Antibody Fv design against a putative esterase from Gammaproteobacteria

Target, a putative esterase protein: MDQRLEQVIAHPLHQHLGIETIESESGKARLSIVVGDNVINPAGVFHGGVLYLLCDVCAYAGLLSQLGAHTEAVTHDIHVSVMRGARAGEVVVFESNPVRVGRRIAFIDVSARVDERLIASARVTKTLLDA

Starting Fv, numbered sequentially along each chain: VH: EVQLQQSGPELVKPGASVKMSCKASGYISDYADMHWVKQKPGQGLEWIGYINTDNGFLKYNEKFKGKATLTSDKSSSTAYMELSSLTSEDSAVYYCARGFTMKYWGQGTLVTVSA VL: DIVMTQSPATLSVTPGDRVSLSCRASQSIRIRLHWYRQKSHESPRLLIKYTSELLSGIPSRFSGSGSGSDFTLSINSVEPEDVGVYYCQNGLLVPYTFGSGTKLEIK

Backbone model:
């Protein structure tokens, strides 16, 4: 397991959010979370900001499986379209897929679903930096 | 409503390979897991692995790596499992099941490996 | 691998009885526990997902509870059509292992 992925899993913010699993292979990742009381907005539904954050985390987790040990990635931008909410107690699954991983920039698609119901779709762009 | 139709029973010799199919019909999301499950006669259920039929993400039970190969054809809504180097221990009913929580199940494919 | 232990192996009951089927995971699987029933000569059927969420079309006499590593499926008034083998499944970590099953039968 890439040490950087271990650091993502162990990060205090990610632990606080209650991420259940992160799986990464071949540029792709799957990440799951239960919508707990700590991640709902004032209206009682899955917090949009947490959703945006987890799209970014999922994209990075997937990219790490294709990223050289001395190459770092930082988020250049993230565009998220939220189509539906998720309620407390629901399980949200994030999946990332590389669209293109060039020498200096990577484009990654992320989807978020409750069961097979799509609740959000994102494009994450990472700038790739030589260490 | 999603329905899963599996290919018919197979009688095969030890050492051979067999490839079975699972065709999905009805309302189908492009983003769904197809799982495969083994059940030997009179025994319980054993999870083999899944393939995401949209993006090809695969996970295998380590016990079945090298034994089972999962593939899919998105254009025909069909998932496949190939079993190699068959032995009598591979004689079982094999189910496909679709969804993150395996909500929809096929009818099973009986594989019999006979000397 | 997460080992799922079910008890009892066989449960013989009279229609109308309240029954409880136990499932224990070898480590915490949070709420990611699913219950299936398999009737003779049929495919398994998902009854309960995520510990306590009944699937559409499953009678309300079925319920699920628990969290972490200890889970229970309850039937508050068993009916003859409830006969079959009940399996629990770890839905948290690959491999998504099943328990060995509890056979429910009518006396």
């Amino acid at each position: 397991m890439d040490q950087r992925l271990e650091q993502v899993i162990a990060h205090p913010l990610h632990q606080h959010l209650g991420i259940e699993t992160i799986e990464s292979e071949s540029g792709k990742a799957r990440l799951s979370i239960v919508v707990g009381d700590n991640v709902i907005n004032p209206a009682g539904v899955f917090h949009g900001g947490v959703l945006y954050l987890l799209c970014d985390v999922c994209a990075y987790a997937g990219l790490l499986s294709q990223l050289g040990a001395h190459t770092e990635a930082v988020t250049h931008d993230i565009h998220v379209s939220v189509m539906r909410g998720a309620r407390a107690g629901e399980v949200v699954v994030f999946e990332s897929n590389p669209v293109r991983v060039g020498r200096r920039i990577a484009f990654i698609d992320v989807s978020a679903r409750v069961d097979e119901r799509l609740i959000a779709s994102a494009r994450v762009t990472k700038t790739l930096l030589d260490a | 409503e999603v329905q899963l139709q599996q290919s018919g029973p197979e009688l095969v010799k030890p050492g051979a390979s067999v490839k079975m199919s699972c065709k999905a019909s009805g309302y189908i999301s492009d983003y769904a897991d197809m799982h495969w499950v083994k059940q030997k006669p009179g025994q319980g259920l054993e999870w083999i692995g899944y393939i995401n039929t949209d993006n090809g993400f695969l996970k295998y039970n380590e016990k079945f790596k090298g034994k089972a190969t999962l593939t899919s054809d998105k254009s025909s809504s069909t998932a496949y499992m190939e079993l190699s180097s068959l032995t009598s221990e591979d004689s079982a009913v094999y189910y496909c099941a679709r969804g993150f929580t395996m909500k929809y199940w096929g009818q099973g494919t009986l594989v019999t490996v006979s000397a | 691998d997460i080992v799922m232990t079910q008890s009892p192996a066989t449960l013989s009951v009279t229609p109308g009885d309240r029954v409880s089927l136990s499932c224990r995971a070898s480590q915490s699987i949070r709420i990611r526990l699913h219950w299936y029933r398999q009737k003779s000569h049929e495919s398994p059927r998902l009854l309960i997902k995520y510990t306590s969420e009944l699937l559409s079309g499953i009678p309300s006499r079925f319920s699920g509870s628990g969290s972490g590593s200890d889970f229970t499926l309850s039937i508050n008034s068993v009916e003859p059509e409830d006969v079959g083998v009940y399996y629990c499944q770890n839905g948290l970590l690959v491999p998504y292992t099943f328990g060995s099953g509890t056979k429910l039968e009518i006396k």

All structures and binding changes here were computed, with each outcome reflecting how a structure prediction model rated the variant's interface, and none was measured.

The first variant carried heavy F100Y in CDR-H3, where the phenylalanine had rested against target Val93. It was a far better predicted binder than the starting design and became the running best. Tyr100 kept the Val93 contact, reached target Arg30 and Asp115, and hydrogen-bonded to Glu95, although the light chain gave up a little packing. The added hydroxyl probably suited a site where a small hydrophobic patch lies among charged side chains.

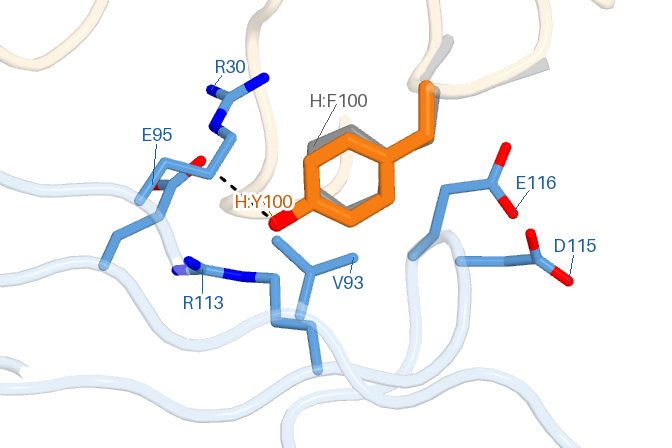
Heavy F100Y near target Arg30, Val93, Glu95 and Asp115, with the old side chain in gray, the new one in orange and target residues in blue. Each close-up shows one of several predicted models, with close polar atoms joined by dashes; the description keeps to bonds found in a majority of the models.

Heavy D30N and F57V were tried together. Asp30 in CDR-H1 had only grazed target Arg113 and Glu116, while Phe57 in CDR-H2 lay against target Lys28. The pair was predicted to bind much more weakly than the running best, and the model could not place the Fv with confidence. Valine may have been too short to cover the hydrocarbon stem of Lys28, but the lost charge at heavy position 30 could also have mattered.

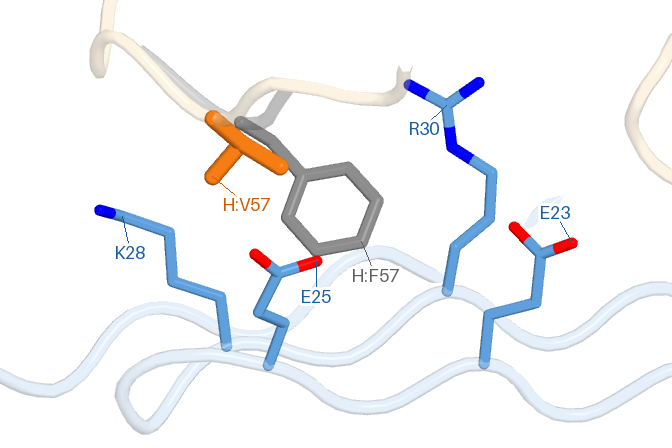
Heavy F57V, laid onto the earlier design's pose, with target Glu23, Glu25, Lys28 and Arg30.

Next came heavy S29G with Y100W. Ser29 in CDR-H1 had just brushed target Glu116, and Tyr100 held the contacts around Val93 and Glu95. By the model, this variant was far less likely to bind. Trp100 packed against target Val93, Arg113 and Asp115 but lost Arg30 and the hydrogen bond to Glu95, and new contacts elsewhere did not compensate. The larger ring may have fitted less well, or glycine may have loosened CDR-H1.

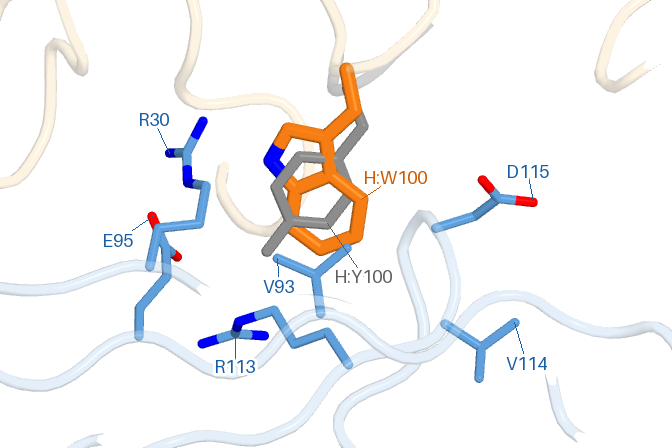
Heavy Y100W among target Arg30, Val93, Glu95, Arg113 and Asp115.

On the light chain, Y50L was paired with L92N. Tyr50 in CDR-L2 had covered target Val91, and Leu92 in CDR-L3 had leaned on target Thr21. The result was a much poorer predicted binder, with no reliable docked structure. Trading a flat ring for a branched side chain, and a hydrophobic residue for a polar one, plausibly weakened the packing at either site.

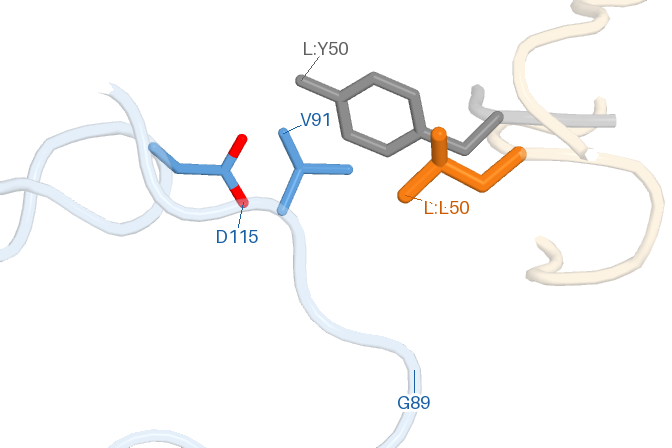
Light Y50L beside target Gly89, Val91 and Asp115.

Light K49G and Y50R changed neighboring residues: framework Lys49, which formed a salt bridge with target Asp115, and Tyr50 over Val91. Predicted binding was far weaker, and the model settled on no convincing arrangement. Glycine could not have kept the salt bridge, and arginine would have brought a charge to a nonpolar contact, so either mutation could have been responsible.

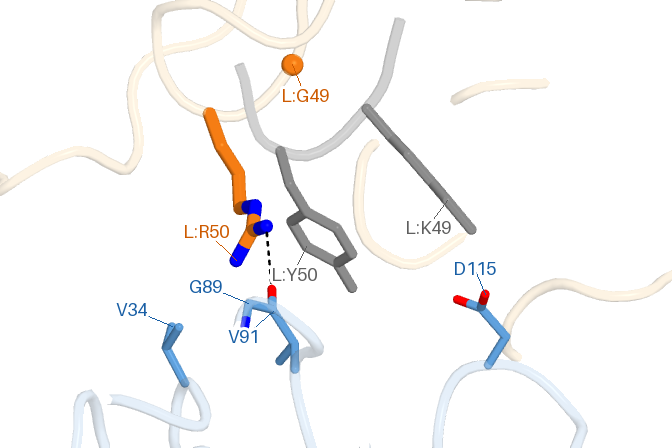
Light K49G and Y50R with target Val34, Gly89, Val91 and Asp115.

Another variant combined heavy S29L, at the serine that skimmed target Glu116, with Y100R, at the tyrosine lying across target Arg30, Val93 and Asp115. The model found it much less likely to bind and gave no trustworthy complex. Although acidic partners were nearby, an arginine would also have faced the positive charges of target Arg30 and Arg113, with no aromatic ring to lay on Val93. The effect of Leu29 could not be separated out.

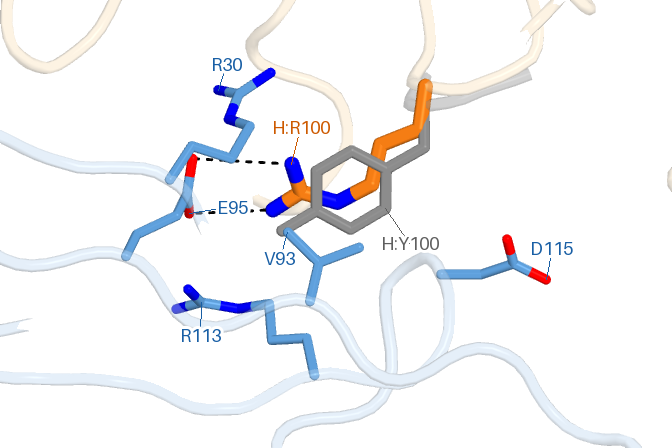
Heavy Y100R near target Arg30, Val93, Glu95, Arg113 and Asp115.

Heavy Y100T was then tested with light R32I. Besides the tyrosine on target Val93, this replaced a CDR-L1 arginine that made a salt bridge with target Glu20 and a hydrogen bond to Ser32. It was a far poorer predicted binder, and its position on the target was uncertain. Threonine has a hydroxyl but probably lacked tyrosine's reach, while isoleucine could supply neither of the arginine's polar interactions.

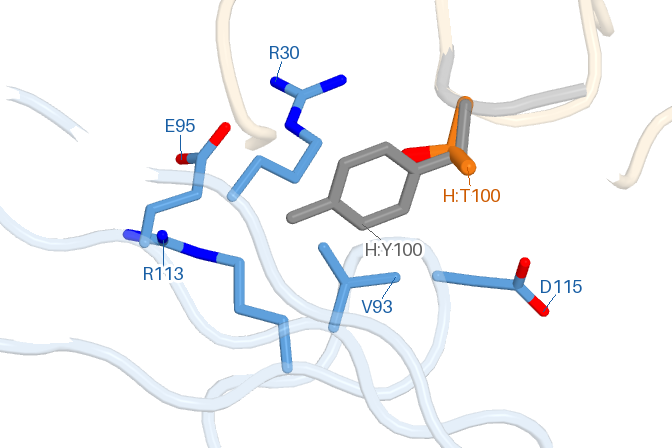
Heavy Y100T with target Arg30, Val93, Glu95, Arg113 and Asp115.

Light R32I was also combined with light Y50W, altering both the partner of target Glu20 and Ser32 and the ring on Val91. This variant was predicted to bind far more weakly, again without a dependable structure. Losing the arginine was a plausible cause, since both variants lacking it fell sharply, but each carried a second mutation, and tryptophan may simply have been too bulky here.

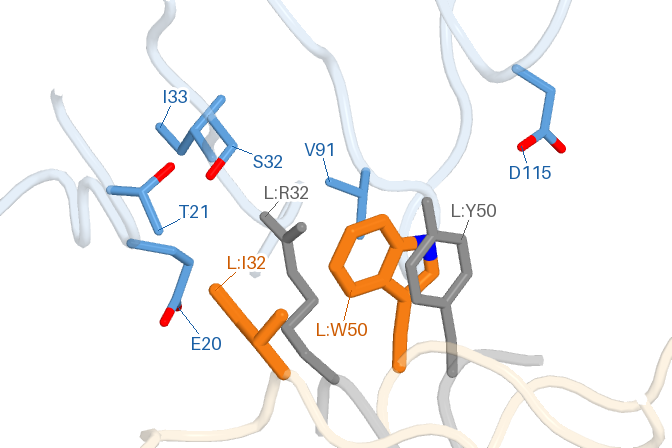
Light R32I and Y50W with target Glu20, Thr21, Ser32, Val91 and Asp115.

Heavy G56L in CDR-H2 and light E53T in CDR-L2 changed residues that had no consistent contact with the target. The variant was predicted to bind more tightly and became the running best, keeping F100Y. Neither new side chain made a lasting contact either. Heavy Tyr100 traded its Glu95 hydrogen bond and Asp115 packing for packing and a backbone hydrogen bond with target Glu116, so the Glu95 bond was apparently dispensable. Light Arg30 gained a salt bridge with target Glu20, and light Leu92 left Thr21. The benefit was presumably indirect, perhaps from altered loop shape or less negative charge facing an acidic surface, and could not be assigned to either mutation.

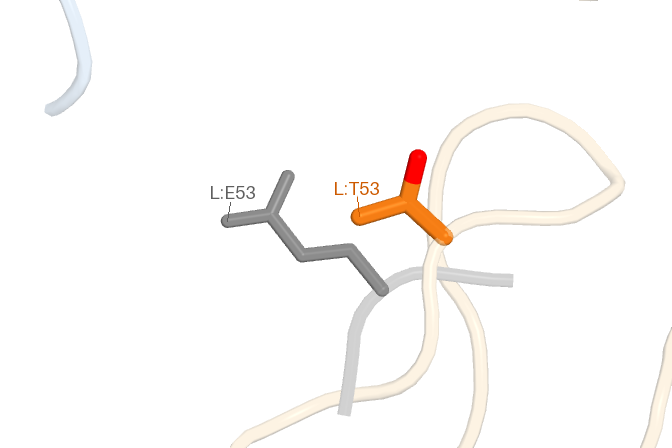
Light E53T, with no target residue close enough to be drawn.

Light V94I lengthened a CDR-L3 residue that had been at the edge of contact with target Glu23. Predicted binding was essentially unchanged, and the mutation was not kept. Ile94 did pack against Glu23, and heavy Phe57 picked up packing on target Lys28. One more methyl group beside a charged residue probably buried too little surface to matter.

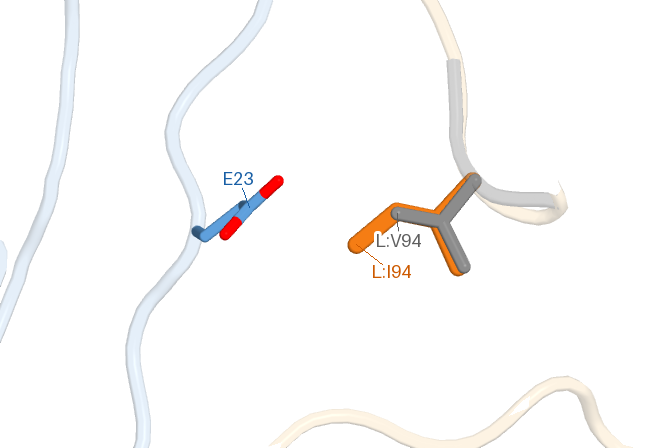
Light V94I next to target Glu23.

Light V94I was tried again with light Y96H, so that the valine near target Glu23 changed along with a CDR-L3 tyrosine that had no regular target contact. This was about as good a predicted binder as the running best, which stayed in place. Ile94 only grazed Glu23 this time, and His96 made no stable contact. Heavy Phe57 again met target Lys28, while light Arg32 lost its hydrogen bond to the backbone of target Ser32. Both mutated positions seemed peripheral to the interface.

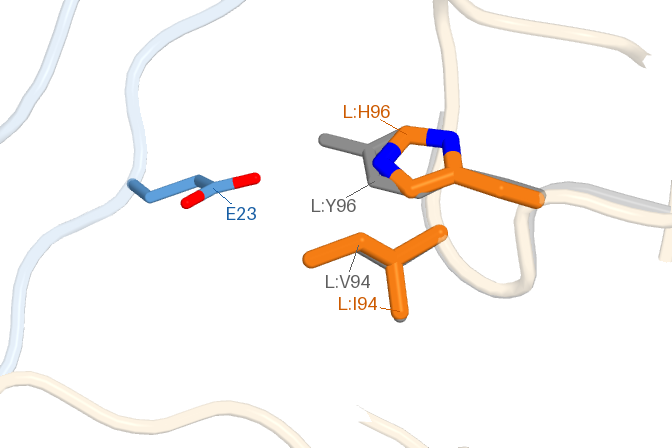
Light V94I and Y96H, with target Glu23.

Heavy Y31Q was paired with Y100W. In the running best, Tyr31 in CDR-H1 hydrogen-bonded to target Arg30 and Glu95 and packed against Glu95, Arg113 and Glu116, while Tyr100 engaged Val93 and Glu116. The variant was far less likely to bind, by the model, and no clear binding mode emerged. Tryptophan at heavy position 100 had now appeared in two sharply poorer variants, suggesting that it was too large, though Gln31 may have contributed.

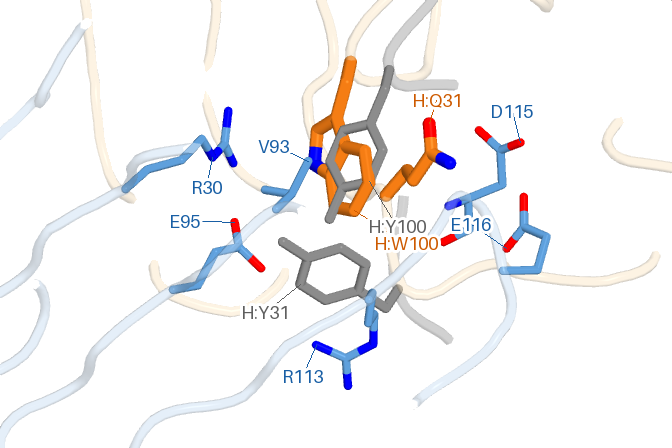
Heavy Y31Q and Y100W with target Arg30, Val93, Glu95, Arg113 and Glu116.

Heavy Y31N and M34D replaced that same CDR-H1 tyrosine, with its contacts around target Glu95 and Arg113, and a methionine that had no persistent target contact. Together they gave a better predicted binder, which became the running best. Asn31 retained the hydrogen bond to Glu95 and the packing on Arg113, so a large ring was apparently unnecessary there. Heavy Asn55 switched its hydrogen bond from target Glu95 to Asn97, and heavy Phe57 packed on target Lys28. The smaller residue may have let the heavy loops settle differently, but Asp34 made no steady contact and its share in the gain was unknown.

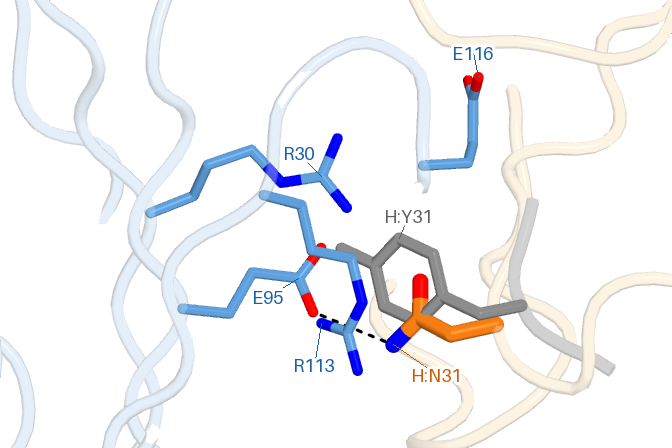
Heavy Y31N with target Arg30, Glu95, Arg113 and Glu116.

Heavy Y50H and Y100N were made together. Tyr50 in CDR-H2 had hydrogen-bonded to target Glu23 and lain against Arg30, and Tyr100 had packed on Val93, Arg113 and Glu116. The model predicted much weaker binding and could not dock the variant reliably. Both replacements were shorter and more polar, so either might have left a gap where a tyrosine had been.

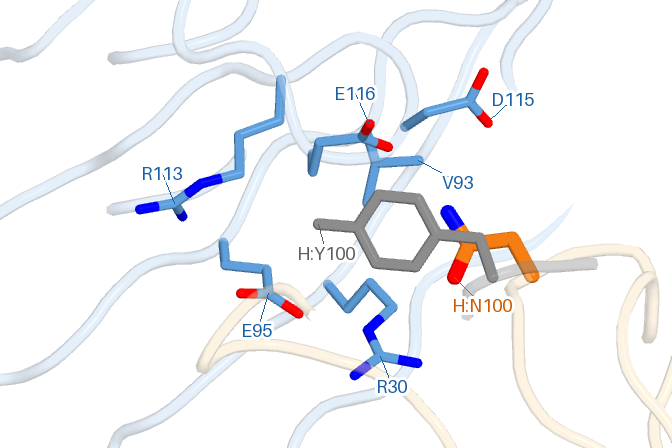
Heavy Y100N near target Arg30, Val93, Glu95, Arg113 and Glu116.

Light R30K swapped a CDR-L1 arginine that packed against target Glu20 and formed a salt bridge with it. The variant was predicted to bind about as tightly as the running best and was not carried forward. Lys30 kept the packing without the salt bridge. That bridge may have added little, perhaps because light Arg32 already paired with Glu20.

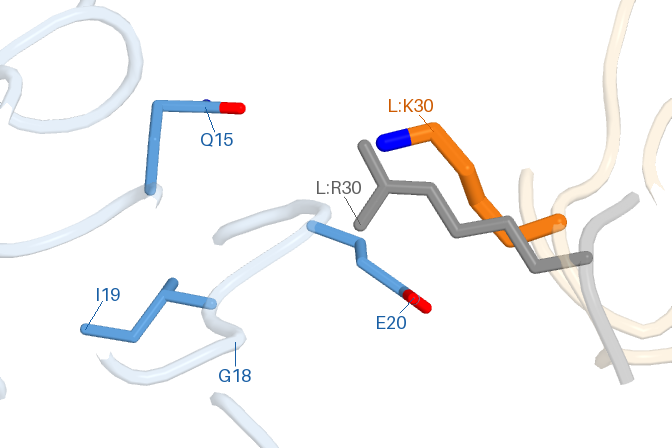
Light R30K beside target Gln15, Gly18, Ile19 and Glu20.

The best design overall carried heavy Y31N, M34D, G56L and F100Y, together with light E53T. It was a far better predicted binder than the starting Fv, and its interface was modelled with confidence.

Final design: VH: EVQLQQSGPELVKPGASVKMSCKASGYISDNADDHWVKQKPGQGLEWIGYINTDNLFLKYNEKFKGKATLTSDKSSSTAYMELSSLTSEDSAVYYCARGYTMKYWGQGTLVTVSA VL: DIVMTQSPATLSVTPGDRVSLSCRASQSIRIRLHWYRQKSHESPRLLIKYTSTLLSGIPSRFSGSGSGSDFTLSINSVEPEDVGVYYCQNGLLVPYTFGSGTKLEIK

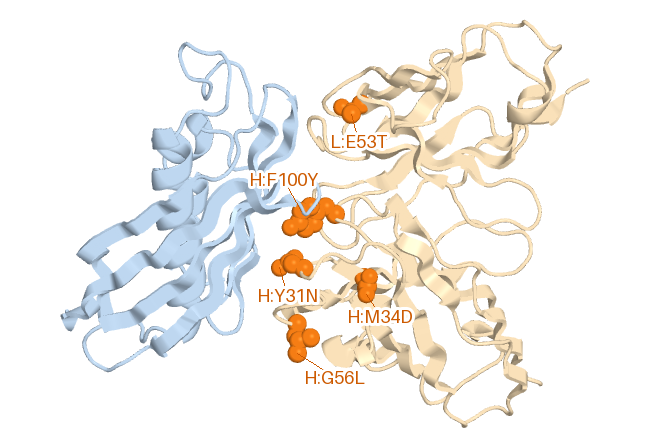
The whole final complex, with the target in pale blue, the binder in pale orange and the side chains that differ from the start as orange spheres.

For this mostly strand-built, highly charged face of the target, the predictions favored aromatic rings on its small nonpolar patches, surrounded by polar partners. The clearest preference was tyrosine at heavy position 100, over target Val93 and beside Arg113 and Glu116. It outdid phenylalanine directly, and variants with tryptophan, arginine, threonine or asparagine there were all much poorer predicted binders, though each had a second mutation. Paired mutations likewise favored keeping light Tyr50 on target Val91, heavy Tyr50 on Arg30 and Glu23, heavy Phe57 on Lys28, and hydrophobic light Leu92 by Thr21.

Among the polar positions, the predictions favored light Arg32 for target Glu20 and Ser32, and light Lys49 for Asp115, while a small hydrogen-bonding asparagine sufficed at heavy position 31 for Glu95. Heavy Asp33, Asn55 and Lys59 paired with target Arg30, Asn97 and Glu25 respectively, but were never varied. Light positions 30, 94 and 96 tolerated modest substitutions without predicted gain. The changes to avoid, by the model, were shrinking or enlarging the rings at heavy 100 and light 50, putting a positive charge in their place, and removing light Arg32 or Lys49.